Antibody Fv variants against a Gluconacetobacter NIPSNAP family protein

The target was a NIPSNAP family protein from Gluconacetobacter, or possibly one domain of it.

Target sequence: MISEERKYRLVPGSMAEFISLYKAEGYPIISRYATLVGCWTHESGVLNTISFIWSYDSFVERDRQRQLLAANPQWQDFNRKIIGFITFQESIFLKSISLS

Starting Fv: VH: EVQLVESGGGLVQPGGSLRLSCATSGFTIGQSWMSWVRQAPGKGLVWIGEVIAGTDETNYTPSLKDQFTISRDNAKNTLYLQMNSLRAEDTAVYYCTRDLDLGDIPIRGTLEYWGQGTLVTVSS VL: DIQMTQSPSSLSASVGDRVTITCRASQDIRKWLNWYQQKPGKAPKLLIYYTSRLESGVPSRFSGSGSGTDFTFTISSLQPEDIATYYCQQSDSSPVTFGQGTKLEIK

The predicted pose of the binder on its target:
Amino acid sequence: MISEERKYRLVPGSMAEFISLYKAEGYPIISRYATLVGCWTHESGVLNTISFIWSYDSFVERDRQRQLLAANPQWQDFNRKIIGFITFQESIFLKSISLS
Amino acid sequence: EVQLVESGGGLVQPGGSLRLSCATSGFTIGQSWMSWVRQAPGKGLVWIGEVIAGTDETNYTPSLKDQFTISRDNAKNTLYLQMNSLRAEDTAVYYCTRDLDLGDIPIRGTLEYWGQGTLVTVSS
Amino acid sequence: DIQMTQSPSSLSASVGDRVTITCRASQDIRKWLNWYQQKPGKAPKLLIYYTSRLESGVPSRFSGSGSGTDFTFTISSLQPEDIATYYCQQSDSSPVTFGQGTKLEIK
């Protein structure tokens, strides 16, 4: 099991519209290819930033699912709607640890 | 490093056929949008068509659809252009291209990487 | 298909000059307009995408603006290495289409 944080910095003032569009169109699509662990807006540090954490069974499975997602026409249309909001993005892979 | 290297160009007679290859490295060809673009000597750029990331599906400039077929072999990291019924106006340098990808957001139709091209000459 | 018309078809300018090239689309393409540079004997190189975003490694003297049908490409201070043909290209609709090109020469 691996997790990936997708961090998006947005044009100032666009967070509410981005979330609305992602909720209405983006999430119904991408959730067929990945499991959402959580989604957060950044309240300190670099502002106008939102993070999604996704989980996959493995890196191989992630690569397969991301390829299928990229080929989805509705996902392609959604990306064309959101590209204007995004000024920076970052991917961070995370490994689970046990504290018990 | 992303690299695209076209090959298979040369002299062909009118009515002939030719298959161009684009050898790729530095990325996974099956996860990318890729295109073929041509440029006749001294002329502008003409987009021929594309293969869609994650599939074997293709789109073409409508006037060229019946003459050209784009395919790929993911195991060999190679994109192909099959050209049929060639005419003098098909004389051009043929480029393969890969679309811009900003991580998980592919920018379809924005041609970021280009090979150096291969010349096809259609002459009797 | 969307027709892309560039102006001028060619121009000459001196080093240090401000150079402006325009591109007009036959229909609204929003901001889906790219600019490419092609030096003699070389493949085209992406300079600007989505109207105004610079590709990585592209000098800041290059810029783009516009929306809808009318777009502008600018070199703020022409350098000798900017001798090239410049193409605009729309990516709003399939098939993607290019302008006819603008050949830029140094006086």
């Amino acid at each position: 099991m691996i997790s990936e944080e997708r961090k998006y910095r947005l044009v100032p003032g666009s967070m509410a519209e981005f979330i609305s569009l992602y909720k209405a169109e983006g999430y119904p699509i991408i959730s067929r290819y990945a499991t959402l662990v959580g989604c957060w807006t950044h309240e300190s540090g670099v502002l106008n930033t939102i993070s999604f954490i996704w989980s996959y069974d493995s890196f191989v499975e992630r690569d397969r699912q991301r390829q299928l997602l990229a080929a989805n026409p509705q996902w392609q249309d959604f990306n064309r709607k959101i590209i204007g909001f995004i000024t920076f993005q970052e991917s961070i892979f995370l490994k689970s640890i046990s504290l018990s | 490093e992303v690299q695209l290297v076209e090959s298979g160009g040369g002299l062909v007679q009118p009515g002939g056929s030719l298959r161009l290859s684009c050898a790729t490295s530095g990325f996974t060809i099956g996860q990318s949008w890729m295109s073929w673009v041509r440029q006749a000597p001294g002329k502008g750029l003409v987009w021929i068509g594309e293969v869609i990331a994650g599939t074997d599906e293709t789109n073409y400039t409508p006037s060229l659809k019946d003459q050209f077929t784009i395919s790929r072999d993911n195991a060999k990291n190679t994109l192909y252009l099959q050209m049929n019924s060639l005419r003098a106006e098909d004389t051009a340098v043929y480029y393969c291209t890969r679309d811009l990808d900003l991580g998980d957001i592919p920018i379809r139709g924005t041609l970021e990487y280009w090979g150096q091209g291969t010349l096809v000459t259609v002459s009797s | 298909d969307i027709q892309m018309t560039q102006s001028p078809s060619s121009l000459s300018a001196s080093v240090g000059d401000r150079v402006t090239i325009t591109c007009r689309a036959s229909q609204d393409i929003r901001k889906w307009l790219n600019w490419y540079q092609q030096k003699p004997g070389k493949a085209p190189k992406l300079l600007i995408y989505y109207t105004s975003r610079l590709e990585s490694g592209v000098p800041s003297r290059f810029s783009g603006s516009g929306s809808g049908t009318d777009f502008t490409f600018t070199i703020s201070s022409l350098q000798p290495e900017d001798i090239a043909t410049y193409y605009c290209q729309q990516s709003d609709s399939s098939p993607v289409t290019f302008g006819q090109g603008t050949k830029l020469e140094i006086k």

The site spanned helical stretches of the target from Arg62 to Ala71 and from Trp75 to Gly84, the loop residue Ile86, and strand residues including Arg6, Tyr8 and Gln89. Below, antibody residues are marked VH or VL and numbered sequentially along each chain, and unmarked residues belong to the target. All structures and binding outcomes were computed, and none was measured. Each variant was built on and compared with the reference, the best design up to that point.

The first variant changed VL tyrosine 50 to proline, in CDR-L2, and was predicted to bind worse than the starting design. The tyrosine had rested against Ile83 and Gly84, whereas the variant could not be placed on the target with confidence. Proline offers much less surface and constrains the backbone, and either could have mattered.

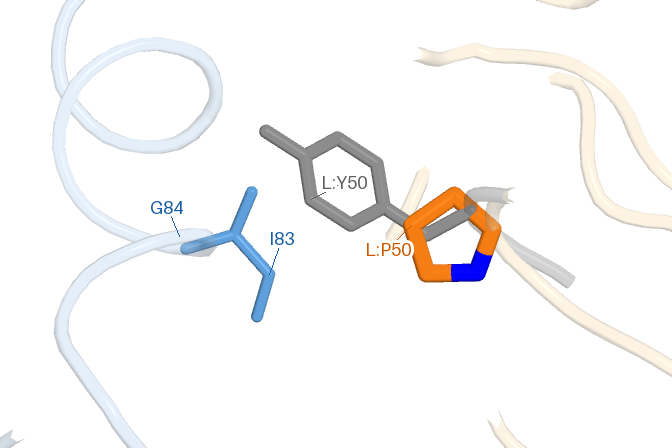
VL tyrosine 50 to proline beside Ile83 and Gly84, with the variant laid onto the earlier pose, the old side chain gray, the new one orange and target residues blue. Dashes in these pictures mark polar contacts in a single prediction; the text follows the consensus of the predictions, so the two can differ.

Changing VH glutamine 31 to proline, VH tryptophan 33 to phenylalanine and VH aspartate 104 to leucine increased predicted affinity, and this variant became the reference. In CDR-H1, VH Pro31 kept the contact with Gln67 and added Arg66, while VH Phe33 still lay against Gln76. In CDR-H3, VH Asp104 had formed salt bridges with Arg6 and Arg66 and a hydrogen bond to Tyr8. The leucine instead packed against Arg66 and made a backbone hydrogen bond to Trp75. VH Asp101 took over the salt bridge to Arg66, and VH Thr55 came to rest on Ala71. An arginine can accept both a greasy neighbour along its stem and an acid at its tip, which may explain the gain, though no mutation was tested separately.

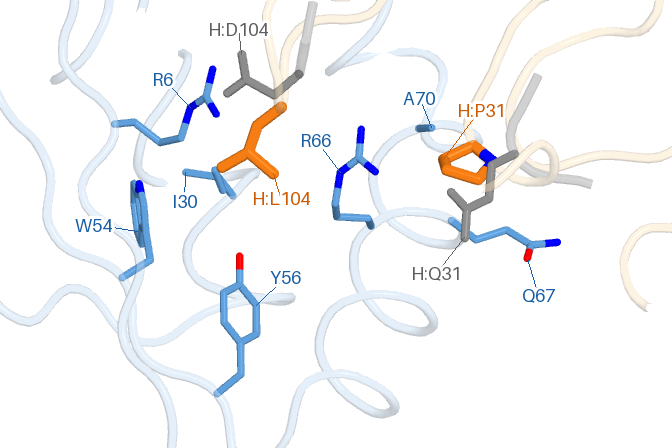
VH aspartate 104 to leucine and VH glutamine 31 to proline, with Arg6, Arg66 and Gln67 among the target residues drawn.

A variant combining VH glycine 54 to lysine, VH glycine 103 to aspartate and VL arginine 30 to serine was predicted to bind far worse. It gave no reliable pose. VH Gly54, in CDR-H2, had skimmed Gln67, Ala70 and Ala71, and VH Gly103 had made a backbone hydrogen bond to Arg66. Side chains at these places may have crowded the target or strained the loops, outweighing any benefit of removing the VL Arg30 charge near Arg80.

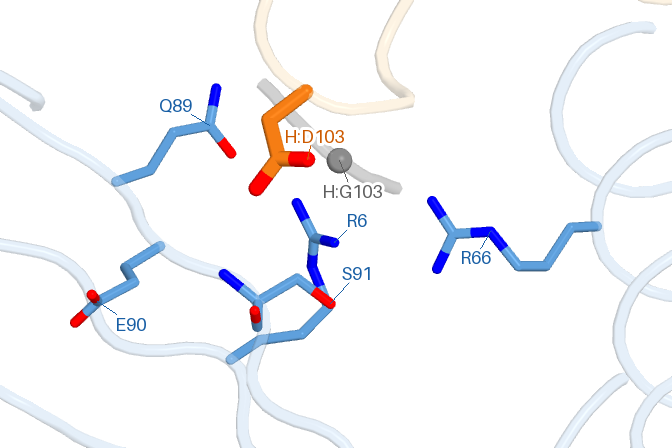
VH glycine 103 to aspartate, shown with Arg6, Arg66 and Gln89.

With VH glycine 54 to serine, VH aspartate 101 to methionine and VL aspartate 92 to asparagine, predicted affinity fell sharply. Again no dependable complex emerged. Methionine could not reproduce the salt bridge from VH Asp101 to Arg66, and the asparagine removed an acid from a CDR-L3 position whose backbone had bonded to Arg80. Losing both charges beside arginines was a plausible cause, although even a serine might have been unwelcome at VH 54.

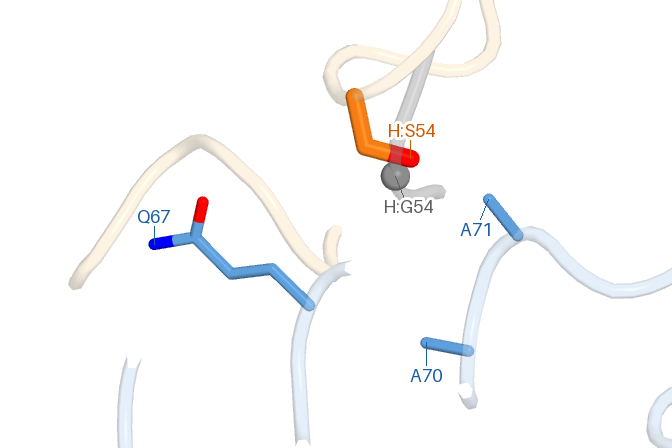
VH glycine 54 to serine, shown with Gln67, Ala70 and Ala71.

The single mutation VH threonine 110 to isoleucine, in CDR-H3, was predicted to bind better and was carried forward. The threonine had made no consistent contact, while the isoleucine just reached Ile83. It may have extended the hydrophobic surroundings of that residue or steadied the loop. So light a contact explained the gain only partly, especially as backbone hydrogen bonds from VH Asp101 to Gln89 and VH Gly103 to Arg66 disappeared.

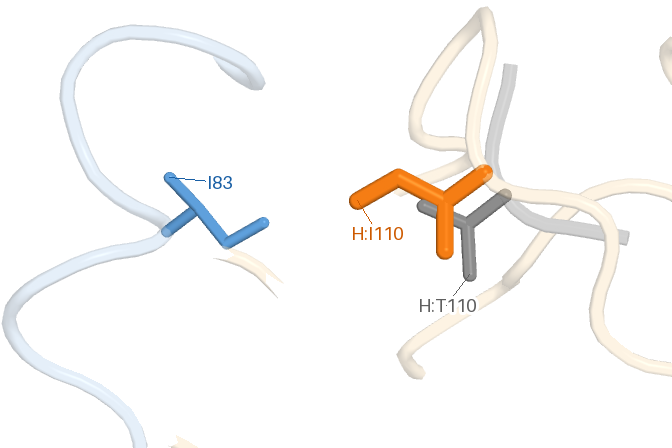
VH threonine 110 to isoleucine, shown with Ile83.

Changing VH isoleucine 52 to threonine, in CDR-H2, decreased predicted affinity. The isoleucine had brushed Gln76, and the smaller, more polar threonine had no lasting contact with the target. That small loss of surface may have counted in this background.

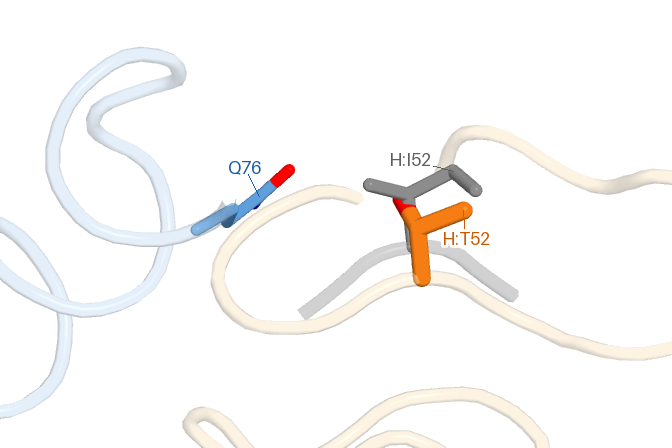
VH isoleucine 52 to threonine, shown with Gln76.

Together, VH glycine 54 to tyrosine, VH isoleucine 105 to asparagine and VL tyrosine 49 to arginine gave a variant predicted to bind much worse. Its position on the target was unresolved. VH Ile105 had nestled against Tyr8, Asn79 and Ile82, and the framework residue VL Tyr49 against Ile83. Polar or charged replacements would be expected to suit these largely nonpolar contacts poorly, and a large ring was also introduced where VH Gly54 approached the helix. Any of the three could have been responsible.

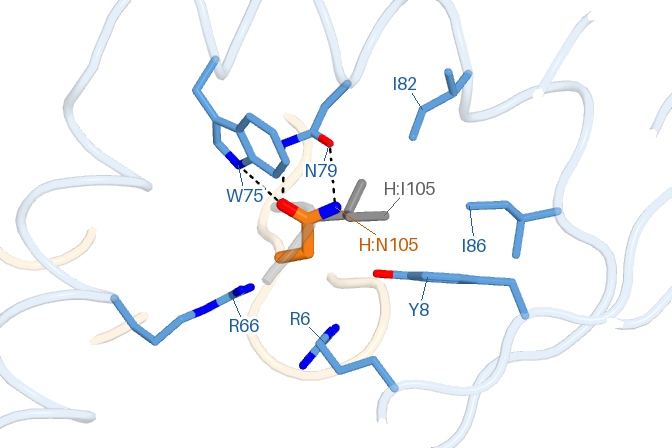
VH isoleucine 105 to asparagine, with Tyr8, Asn79 and Ile82 among the surrounding target residues.

Predicted affinity dropped steeply when VL tyrosine 50 was changed to leucine. Where the ring had packed on Ile83 and Gly84, leucine only grazed them. CDR-H3 contacts shifted too: VH Leu102 gained packing on Ile83, but VH Asp101 lost its salt bridge to Arg66. Taken with the proline result, this suggested that hydrophobicity was not enough and that a broad, flat ring better covered the surface left open by Gly84.

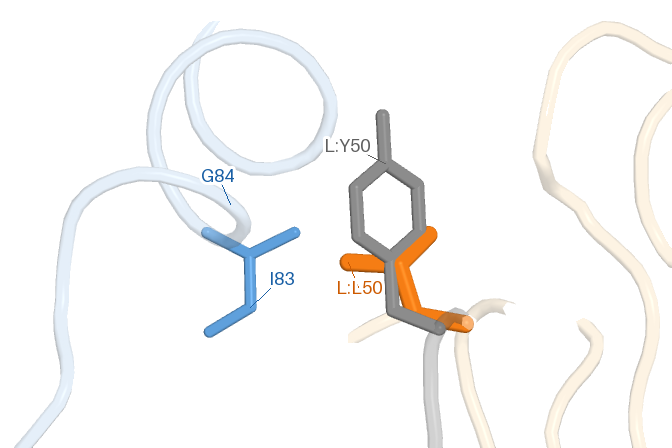
VL tyrosine 50 to leucine, shown with Ile83 and Gly84.

VH phenylalanine 33 to leucine, also tested alone, was predicted to bind far worse. The phenylalanine had lain against Gln76, and the leucine variant yielded no trustworthy pose. Both tryptophan and phenylalanine had supported that contact, so an aromatic face seemed to matter, either for meeting the glutamine or for supporting the neighbouring loops.

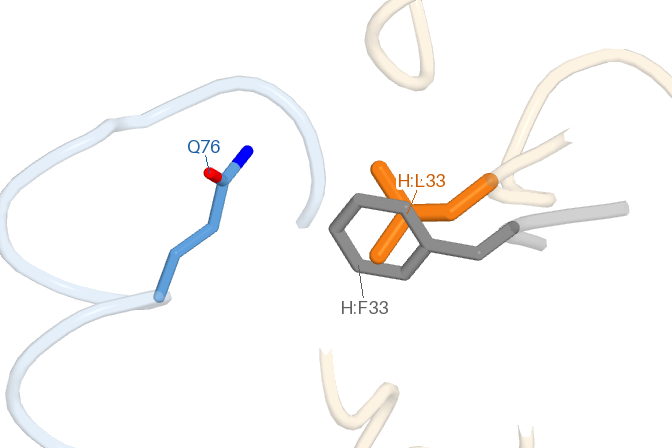
VH phenylalanine 33 to leucine, shown with Gln76.

The combination of VH threonine 28 to lysine, VH glycine 103 to tryptophan and VL tryptophan 32 to glutamine caused a large decrease in predicted affinity. No convincing pose remained. VL Trp32, in CDR-L1, had covered Arg80 and Ile83, a job for which glutamine is smaller and more polar. The new tryptophan replaced a glycine whose backbone by then bonded to Tyr8, and the lysine put a positive charge where VH Thr28 had lightly touched Asp63 and Arg66. These effects could not be separated.

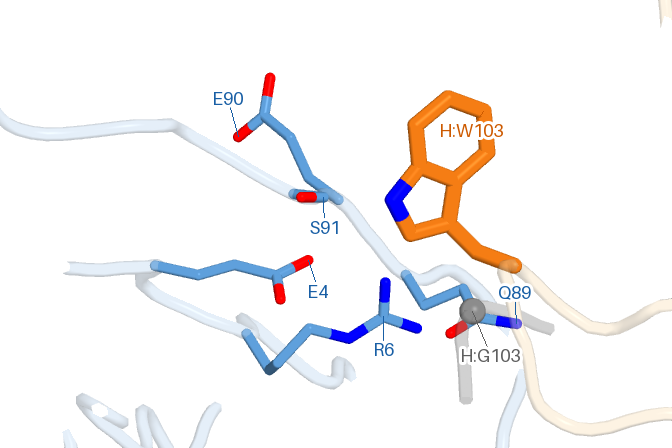
VH glycine 103 to tryptophan, shown with Glu4, Arg6 and Gln89.

A variant carrying VH proline 31 to isoleucine, VH arginine 108 to proline and VL arginine 30 to serine was predicted to bind much worse. VH Ile31 packed on Gln67 as well as Arg66, and VL Asp92 gained a salt bridge to Arg80. However, the backbone hydrogen bonds to Arg80 from VH 108 and VL Ser91 were lost, as was the packing of VH Phe33 on Gln76. The new proline may have distorted CDR-H3, but the contacts did not single out a cause.

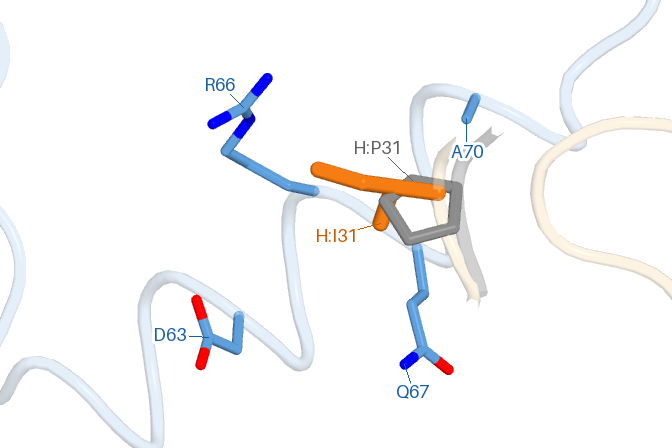
VH proline 31 to isoleucine, shown with Asp63, Arg66, Gln67 and Ala70.

Changing VH alanine 53 to serine, VH isoleucine 105 to leucine and VL glutamate 55 to glutamine greatly decreased predicted affinity. VH 53 traded packing on Ala70 for a backbone hydrogen bond to Gln76. VH Leu105 kept Tyr8, Asn79 and Ile82 and added Trp75, while VL 55 stayed clear of the target. These contacts did not account for so large a loss, and showed that touching more residues need not mean a better fit.

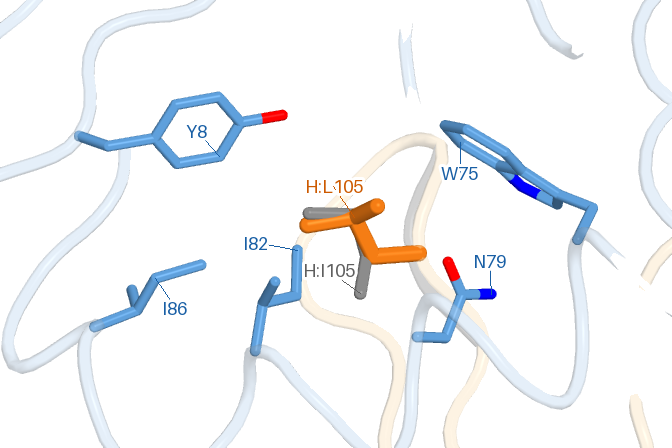
VH isoleucine 105 to leucine, shown with Tyr8, Trp75, Asn79, Ile82 and Ile86.

With VH threonine 28 to serine, VH arginine 108 to glutamine and VL arginine 30 to lysine, the Fv was predicted to bind better, and it became the reference. VH Ser28 only brushed Arg66. VH Gln108 retained a light contact with Arg80 in place of the backbone hydrogen bond, and VL Lys30 no longer held a positive charge close to it. VL Asp92 formed a salt bridge with Arg80, while VL Ser91 lost its hydrogen bond there. Less positive charge around Arg80 may have helped. Still, the same salt bridge had appeared in the much poorer VH Pro108 variant, so it was not sufficient by itself.

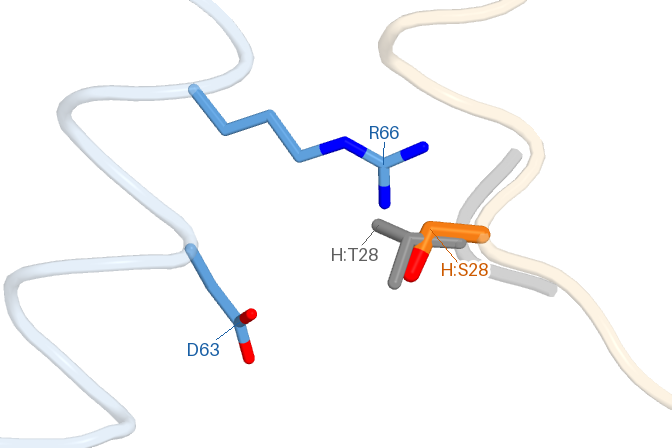
VH threonine 28 to serine, shown with Asp63 and Arg66.

VH glycine 30 to tyrosine, VH leucine 102 to isoleucine and VL arginine 53 to glycine together lowered predicted affinity greatly. The variant could not be positioned reliably. VH Gly30 had just touched Gln67, VH Leu102 had packed on Ile86 and Gln89 with a backbone hydrogen bond to Arg6, and VL Arg53 had bonded to the backbone of Gly84. Added bulk in CDR-H1 or branching close to the CDR-H3 backbone might have disturbed the fit, but neither was isolated.

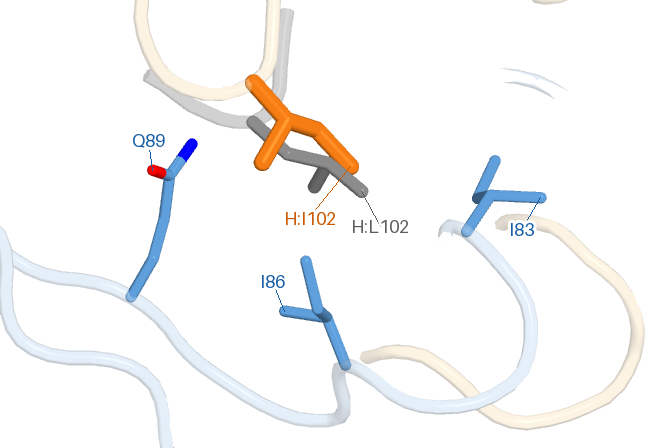
VH leucine 102 to isoleucine, shown with Ile83, Ile86 and Gln89.

The variant with VH proline 31 to phenylalanine, VH aspartate 101 to histidine and VH leucine 104 to phenylalanine was predicted to bind far worse. All three positions lost their hold on Arg66. VH Phe31 lay on Gln67 and Ala71, VH His101 made no stable contact, and VH Phe104 met Arg62 instead of Arg6, Arg66 and Trp75. VH Leu102 also left Ile86. The rings were probably too bulky for the arrangement around Arg66, and new hydrogen bonds to Arg80 and Ile86 did not compensate.

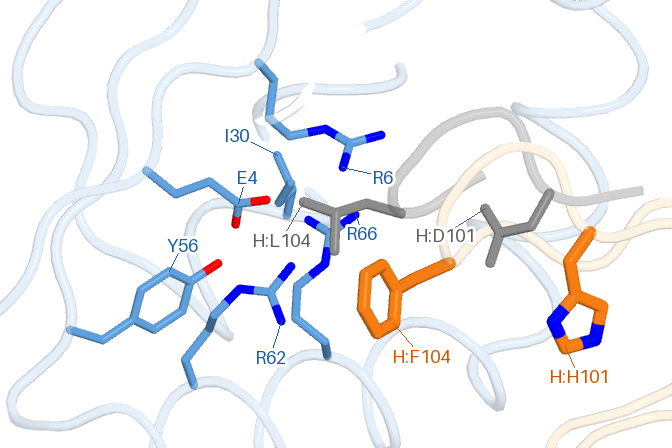
VH leucine 104 to phenylalanine and VH aspartate 101 to histidine, with Arg6, Arg62 and Arg66 among the target residues drawn.

Combining VH isoleucine 52 to threonine, VH aspartate 99 to glycine and VL arginine 53 to glycine increased predicted affinity, and these mutations were kept. None of the new residues touched the target consistently. The light contact of VH 52 with Gln76 and the hydrogen bonds from VL 53 to Gly84 and VH Leu102 to Arg6 were lost, while VH Ser28 gained a hydrogen bond to Asp63. The contacts offered little explanation, though glycine at the base of CDR-H3 may have let the loop settle differently. Since VH Thr52 had been unfavorable alone, its effect either depended on the background or was outweighed here.

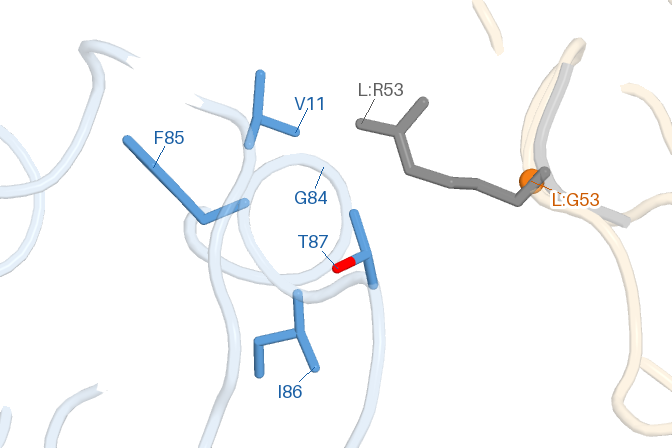
VL arginine 53 to glycine, shown with Gly84, Phe85 and Ile86.

That variant was the best overall, with a confidently modelled interface, and was predicted to bind far better than the starting Fv. It carried Ser28, Pro31, Phe33, Thr52, Gly99, Leu104, Gln108 and Ile110 in VH, and Lys30 and Gly53 in VL.

Final Fv: VH: EVQLVESGGGLVQPGGSLRLSCATSGFSIGPSFMSWVRQAPGKGLVWIGEVTAGTDETNYTPSLKDQFTISRDNAKNTLYLQMNSLRAEDTAVYYCTRGLDLGLIPIQGILEYWGQGTLVTVSS VL: DIQMTQSPSSLSASVGDRVTITCRASQDIKKWLNWYQQKPGKAPKLLIYYTSGLESGVPSRFSGSGSGTDFTFTISSLQPEDIATYYCQQSDSSPVTFGQGTKLEIK

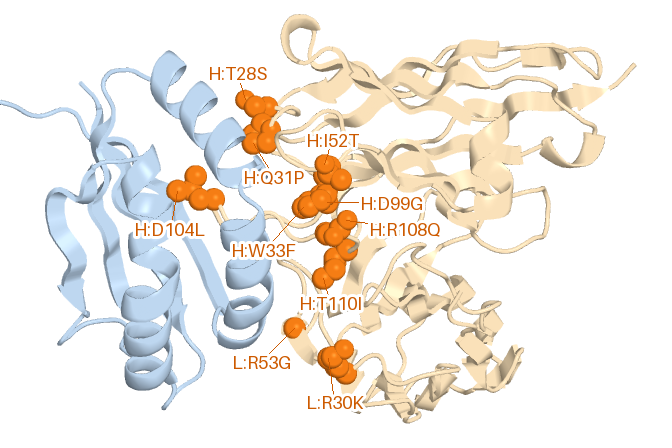
The whole final complex, with the target pale blue, the Fv pale orange and side chains that differ from the start as orange spheres.

For this target, the predictions favor a hydrophobic cover over Ile83, supplied by the aromatic VL Trp32, Tyr49 and Tyr50 and the aliphatic VH Leu102 and Ile107, with isoleucine at VH 110. They favor aliphatic CDR-H3 side chains for the neighbouring surface, with VH Leu104 against Arg6 and Arg66 and VH Ile105 against Tyr8, Asn79 and Ile82. Acids at VH 101 and VL 92 suited Arg66 and Arg80, and compact residues at VH 28 and 31 suited Asp63, Arg66 and Gln67.

The clearest changes to avoid were replacing the rings at VL 50 and VH 33, each of which lowered predicted affinity on its own, even though VH Phe33 was not among the main final contacts. The predictions also argue against bulky rings around Arg66, extra positive charge near Arg80, and side chains at VH glycines 30, 54 and 103, although that evidence came only from combined mutations.